# Fitting a nanobody to a DUF2007 domain

The surface covered here takes in a helix, a short stretch of strand and the helical end of the chain with its tail, and it mixes hydrophobic with polar side chains. It belongs to the target, a DUF2007 domain-containing protein from Cytophagia, of which this sequence may be one domain.

Target: MEDWKIIGQSRTGIDLEVQKGLLEEIHQIPAVVVNKKFSAYDLGSWELYVHKDDFERADLILNKQ

The binder is a nanobody of 119 residues, numbered sequentially along its chain rather than by an antibody scheme.

Starting design: QVQLVESGGGLVQAGGSLRLSCTASGRTFGISFMAWFRQAPGKEREFLATVDLDVDGTYYMDSVKGRFTISRDKGKNTVYLQMDSLKPEDTAVYYCTAYQKGYGGEFYWGQGTQVTVSS

Co-folded model of the target and the binder:
Amino acid sequence: MEDWKIIGQSRTGIDLEVQKGLLEEIHQIPAVVVNKKFSAYDLGSWELYVHKDDFERADLILNKQ
Amino acid sequence: QVQLVESGGGLVQAGGSLRLSCTASGRTFGISFMAWFRQAPGKEREFLATVDLDVDGTYYMDSVKGRFTISRDKGKNTVYLQMDSLKPEDTAVYYCTAYQKGYGGEFYWGQGTQVTVSS
């Protein structure tokens, strides 16, 4: 998506689904989890995206003190 | 560096209730939310509920909304999962997790506690 920024990456999707739920339901920030793995070999990663307008707020919630 | 210990699992009849607890210890600074998952035999691990420790907000998956309640003790590194109206389908190992802020973030997992719901 053109206006969406990656805010998280994980080798598993389960951690990102928790972060998506936290952002969307607790903080009202829309978020998208994208699976970029190839199913046969666990190659690539899962990615979490937020809209650019929400990035700084989401980053404070997830990554910054 | 963070250890999580679940307790409160056991055998209960359908329609009954259980309360799980999870205590975090070790280097707990920066833990920003905690969550509960479960894994039934032969199935993938399933997210259930989370609590944001900074704002006390909660979020539940539809499968448990209305039946399960996540809560925490302020001043303690302990979260709870109150499970009401239990069904045989809730039989699983229940896992506690904690998310610690930082580059890439770190999820810590407990060893799990068995919940068995008999019909």

All structures and outcomes here are computed, not measured, and real binding may differ. At each step, a script makes one or more replacements in the best design so far. The starting design has no reliably predicted position on the target.

## 1. G57T+Q100K

What happens when the binder gains a branched side chain at G57 in CDR2 and a positive charge at Q100 in CDR3? Neither original residue has known contacts.

The variant underperforms in silico and is dropped. Its placement is also uncertain, so contacts offer no explanation, and neither replacement can be blamed individually.

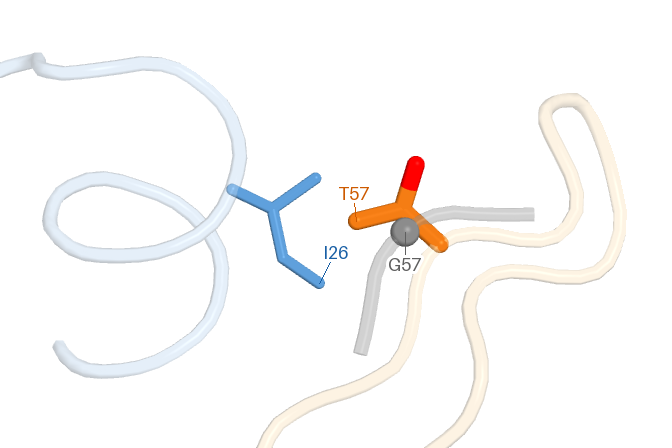
G57T near target I26, with the old side chain in gray, the new one in orange and target residues in blue. Only one of the repeated predictions is pictured each time, with dashes for its possible hydrogen bonds; a bond that most other predictions lack is treated as absent in the text.

## 2. K101R

Does it matter which positive residue sits at binder position 101 in CDR3? The lysine has no established partner, and arginine spreads the same charge over a broader, flat group.

The modelled interface deteriorates, so lysine stays. With neither version docked convincingly, the cause is unclear.

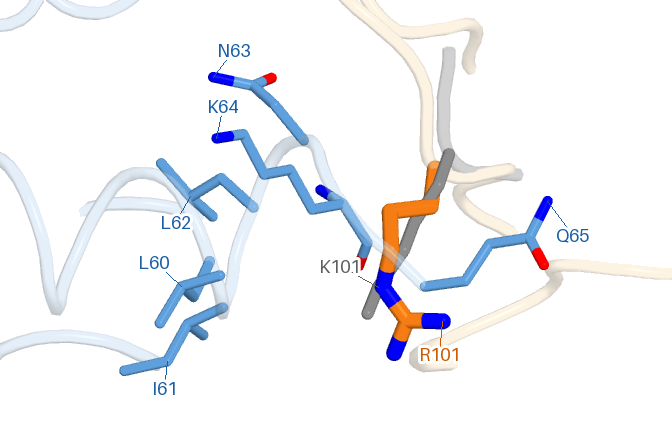
K101R with target residues L60 through Q65.

## 3. G57T

How does the CDR2 threonine fare alone, in place of a glycine whose contacts are still unknown?

It too underperforms the starting design in silico, and the binder remains unplaced. Glycine allows backbone shapes that threonine resists, so the loop may need that freedom.

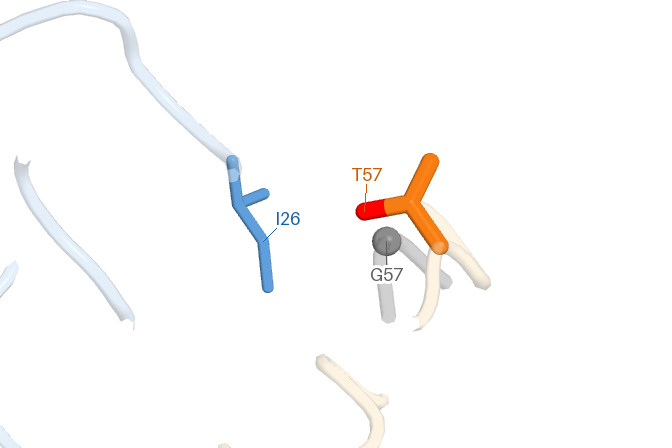
G57T beside target I26.

## 4. A35F+T50R

What does extra bulk do at binder A35 in CDR1 and T50 in CDR2? Both are small residues with no contacts yet assigned.

Together, the aromatic ring and the long, charged side chain make the modelled interface deteriorate. No dependable pose emerges to show which is responsible, and both are discarded.

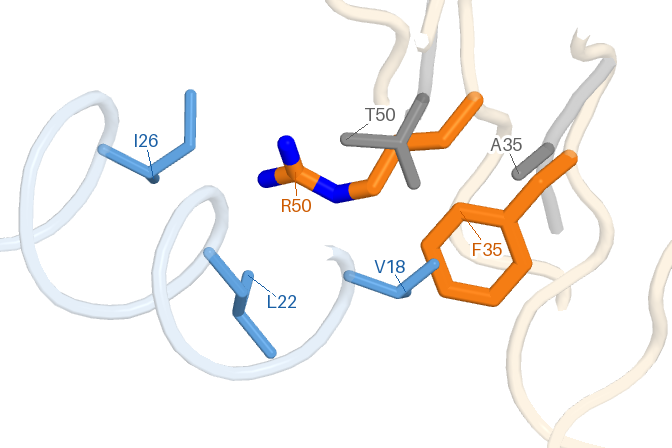
A35F+T50R with target V18, L22 and I26.

## 5. Y99W

Binder Y99, in CDR3, likewise has no known partner. What comes of exchanging its phenol for the larger indole of tryptophan?

The modelled interface improves, and Y99W is carried forward. The binder now takes a defined position, with W99 hydrogen bonding to the backbone of target L62. Tryptophan offers a broad, rigid surface and a ring NH donor, which plausibly help anchor CDR3 near the end of the target chain.

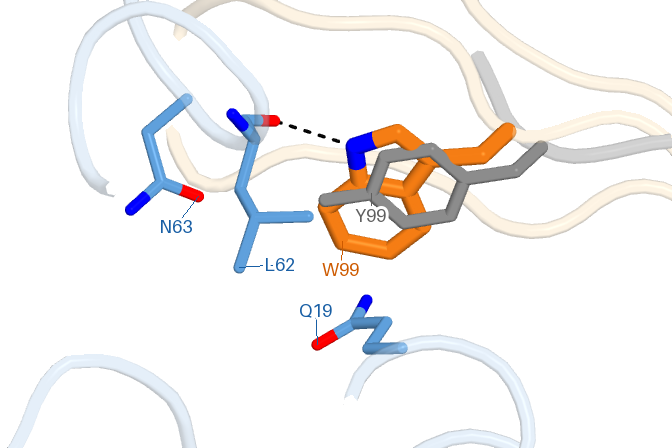
Y99W with target Q19, L62 and N63.

## 6. Y59R

In CDR2, binder Y59 lies against target G21, E25 and I26. How does arginine, which could pair with that glutamate, compare with the ring?

It underperforms by a wide margin in silico, and the binder's placement becomes uncertain again. Glycine leaves an open patch on the target helix that a flat ring can cover. A flexible, charged side chain probably covers it poorly, whatever attraction E25 offers.

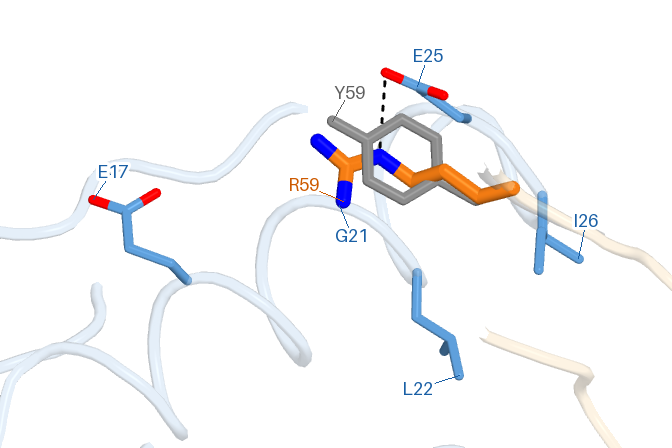
Y59R with target E17, G21, L22, E25 and I26.

## 7. G57I

Binder G57 only grazes target I26. What if this CDR2 position carries an isoleucine of its own?

The modelled interface deteriorates sharply, leaving no trustworthy pose. Isoleucine and threonine both branch close to the backbone, and both lose to glycine here. The loop's shape or limited room may matter more than a possible hydrophobic contact.

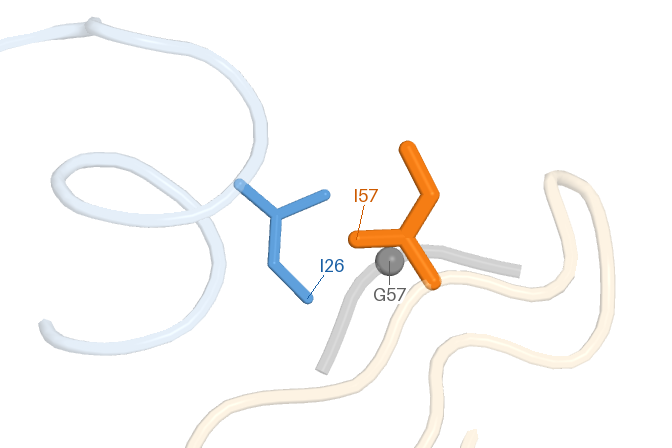
G57I next to target I26.

## 8. G102T

In CDR3, the backbone of binder G102 hydrogen bonds to the backbone of target N63. What does adding a threonine side chain change?

The variant underperforms in silico, so glycine stays. T102 rests against target Q65, but the bond to N63 disappears, as does a backbone hydrogen bond between binder K101 and Q65. The side chain seems to disturb the close approach that these bonds require.

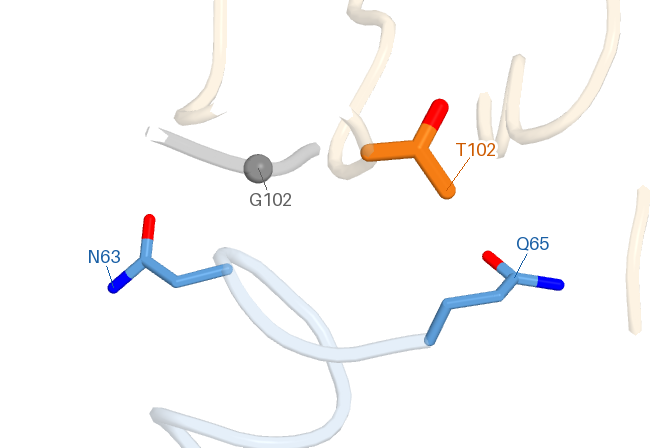
G102T with target N63 and Q65.

## 9. F33L

Binder F33, in CDR1, nestles against target V18, Q19 and L22. Is leucine, also hydrophobic but smaller, an equivalent?

The modelled interface deteriorates, and the binder can no longer be placed with assurance. Hydrophobicity alone appears insufficient: the ring probably spans these neighbouring turns of helix better than leucine can.

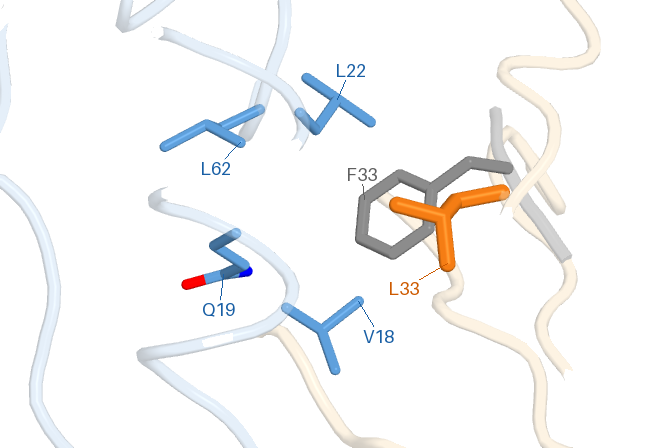
F33L with target V18, Q19, L22 and L62.

## 10. D52Q

Binder D52, in CDR2, touches target L22 and I26 and hydrogen bonds to H27. How does a longer, neutral glutamine fare?

It underperforms in silico and is not kept. Q52 retains L22 and the bond to H27 but leaves I26. Binder V55 also loses H27, and Y59 loses I26, while K101 trades packing against target I61 for a hydrogen bond to its backbone. The shorter aspartate likely lets CDR2 sit more snugly on the end of the helix.

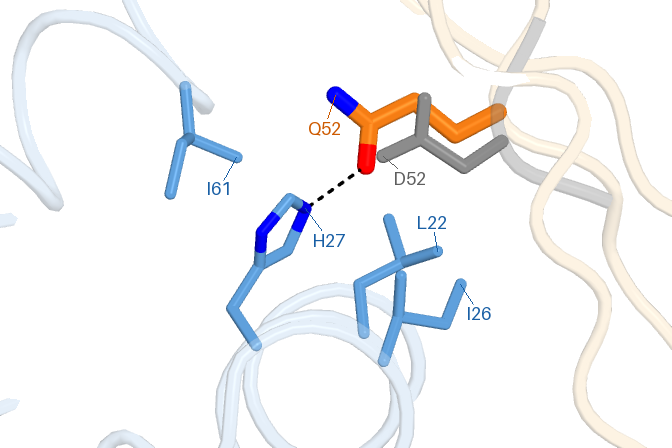
D52Q with target L22, I26, H27 and I61.

## 11. S32G+Y103F

Binder S32 in CDR1 brushes target I61, while Y103 in CDR3 has no consistent partner. What follows when both lose their hydroxyl groups, with position 32 reduced to glycine?

The modelled interface improves greatly, and both replacements join the best design so far. G32 makes no lasting contact, but F103 lies across target I6, I7, G8 and Q9 and forms a backbone hydrogen bond with N63. Binder G102 switches its backbone pairing from N63 to L62, while K101 gives up its contact with I61 and its bond to the backbone of L60.

A less polar ring may settle more readily against the target strand, and glycine may make room for the shift. Since the replacements arrive together, neither can take the credit alone.

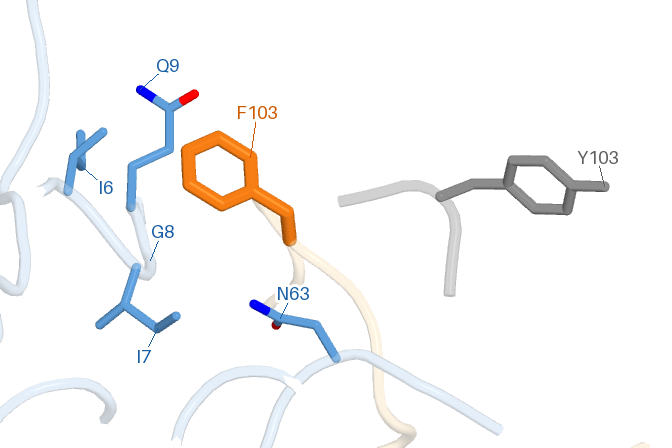
Y103F with target I6, I7, G8, Q9 and N63, the previous binder superimposed on the new pose.

## 12. T50R

Binder T50, in CDR2, makes light contact with target V18, L22 and I26. What does arginine do here, this time without A35F?

In silico it underperforms heavily, and the defined pose is lost. These target residues are all hydrophobic, so a long, charged side chain probably finds neither room nor a polar partner among them.

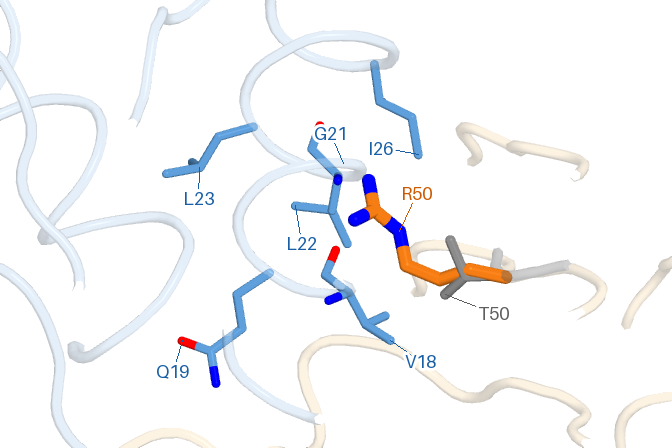
T50R with target V18, Q19, G21, L22, L23 and I26, the variant superimposed on the earlier design's pose.

## 13. T58I

Binder T58, also in CDR2, just reaches target I26. How does isoleucine, similarly branched but nonpolar, compare?

The modelled interface deteriorates, so threonine remains. I58 makes the same glancing contact with I26, and the contacts do not explain the difference.

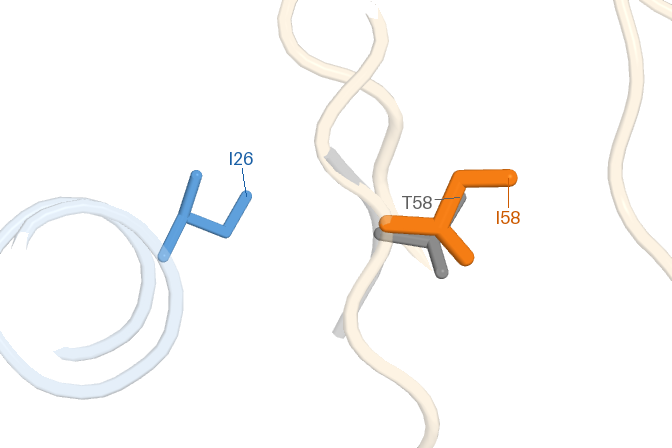
T58I alongside target I26.

## 14. T50H

Histidine is shorter than arginine and usually uncharged. How does it fare in place of binder T50, which skims target V18, L22 and I26?

Again the modelled interface deteriorates severely, with no reliable placement. Histidine and arginine are both larger than threonine and both polar, suggesting a tight, hydrophobic space. These variants cannot separate the cost of size from that of polarity.

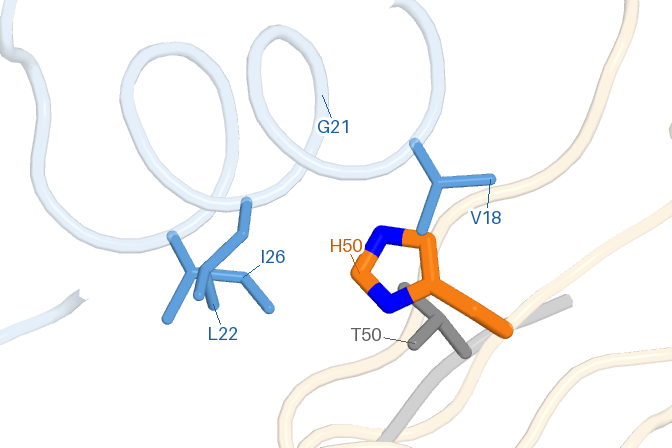
T50H with target V18, G21, L22 and I26.

## 15. Y59W

Binder Y59 still covers target G21, E25 and I26. What is the effect of a larger aromatic ring system?

Tryptophan outperforms tyrosine in silico and enters the best design so far. W59 touches the same residues, so the gain may come from covering them more fully. Together with the arginine result, this suggests that the patch around G21 favors a broad, flat side chain.

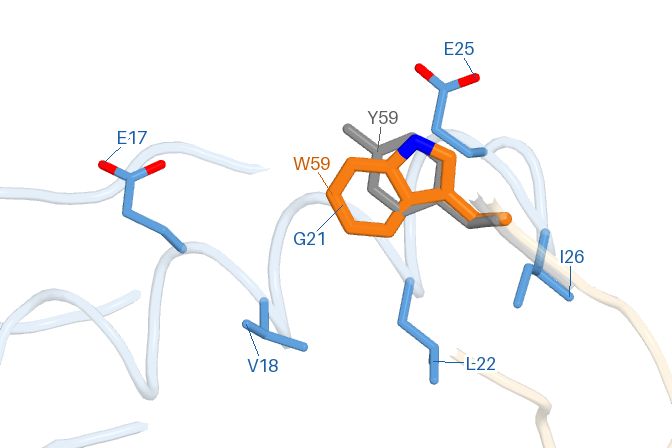
Y59W with target E17, V18, G21, L22, E25 and I26.

## 16. W99T

Binder W99, in CDR3, now leans on target Q19 and hydrogen bonds to the backbone of L62. How does threonine, much smaller but also a hydrogen bond donor, compare?

It underperforms in silico, and tryptophan is retained. T99 only brushes Q19 and lacks the bond to L62. Binder D52 gains contact with target L22, and W109 with I14, while V55 loses H27. Since tryptophan beats both tyrosine and threonine, its particular combination of bulk and donor placement probably matters.

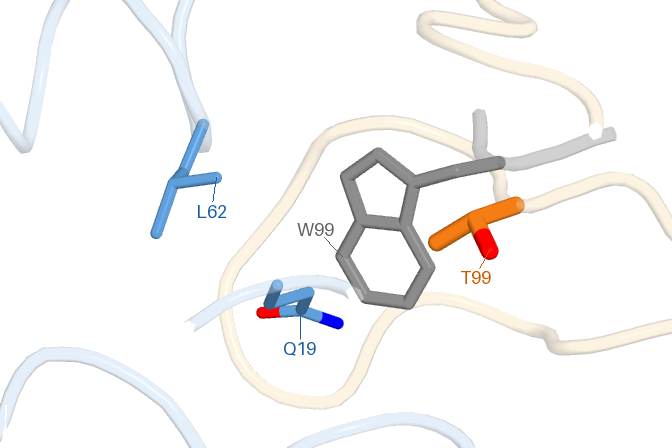
W99T with target Q19 and L62.

## What the target wants from a binder

The best design overall comes from step 15 and carries S32G+Y59W+Y99W+Y103F. It far outperforms the starting design in silico, and its interface is predicted with confidence.

Final design: QVQLVESGGGLVQAGGSLRLSCTASGRTFGIGFMAWFRQAPGKEREFLATVDLDVDGTWYMDSVKGRFTISRDKGKNTVYLQMDSLKPEDTAVYYCTAWQKGFGGEFYWGQGTQVTVSS

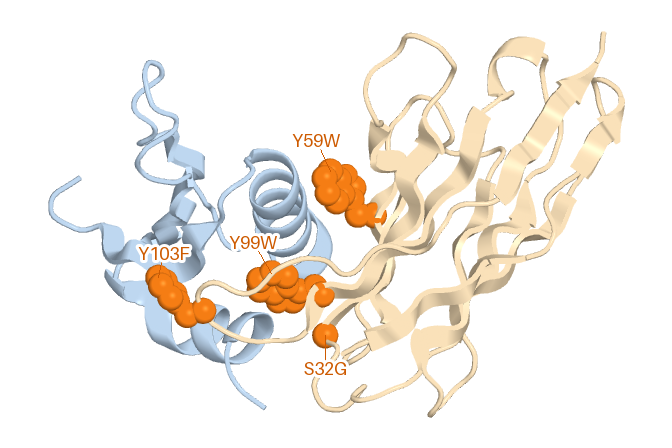
The whole final complex, with the target in pale blue, the binder in pale orange and side chains that differ from the start as orange spheres.

Along the target helix, the predictions favor aromatic side chains. Binder F33 covers target V18, Q19 and L22, and W59 covers G21, E25 and I26. Framework F37 meets I14 and V18, F47 meets V18, and CDR3's F107 meets D15 and V18, though no step tests these phenylalanines. At the helix end, the short binder D52 touches I26 and hydrogen bonds to H27, which V55 also contacts.

At the target's tail, the predictions favor hydrogen bonds to the backbone. Binder W99 and G102 bond to L62, while K101 lies along L62 to K64 and bonds to K64. Binder F29 rests against Q65. F103, introduced together with G32, links this region to the strand by covering target I6 to Q9 and bonding to N63.

The predictions disfavor shrinking the binder's rings at positions 33 and 99, putting arginine at 59, or lengthening D52 to glutamine. They also favor keeping glycine over branched residues at 57 and 102, threonine over isoleucine at 58, and a small side chain at 50, where bulky polar ones suit the hydrophobic helix face poorly.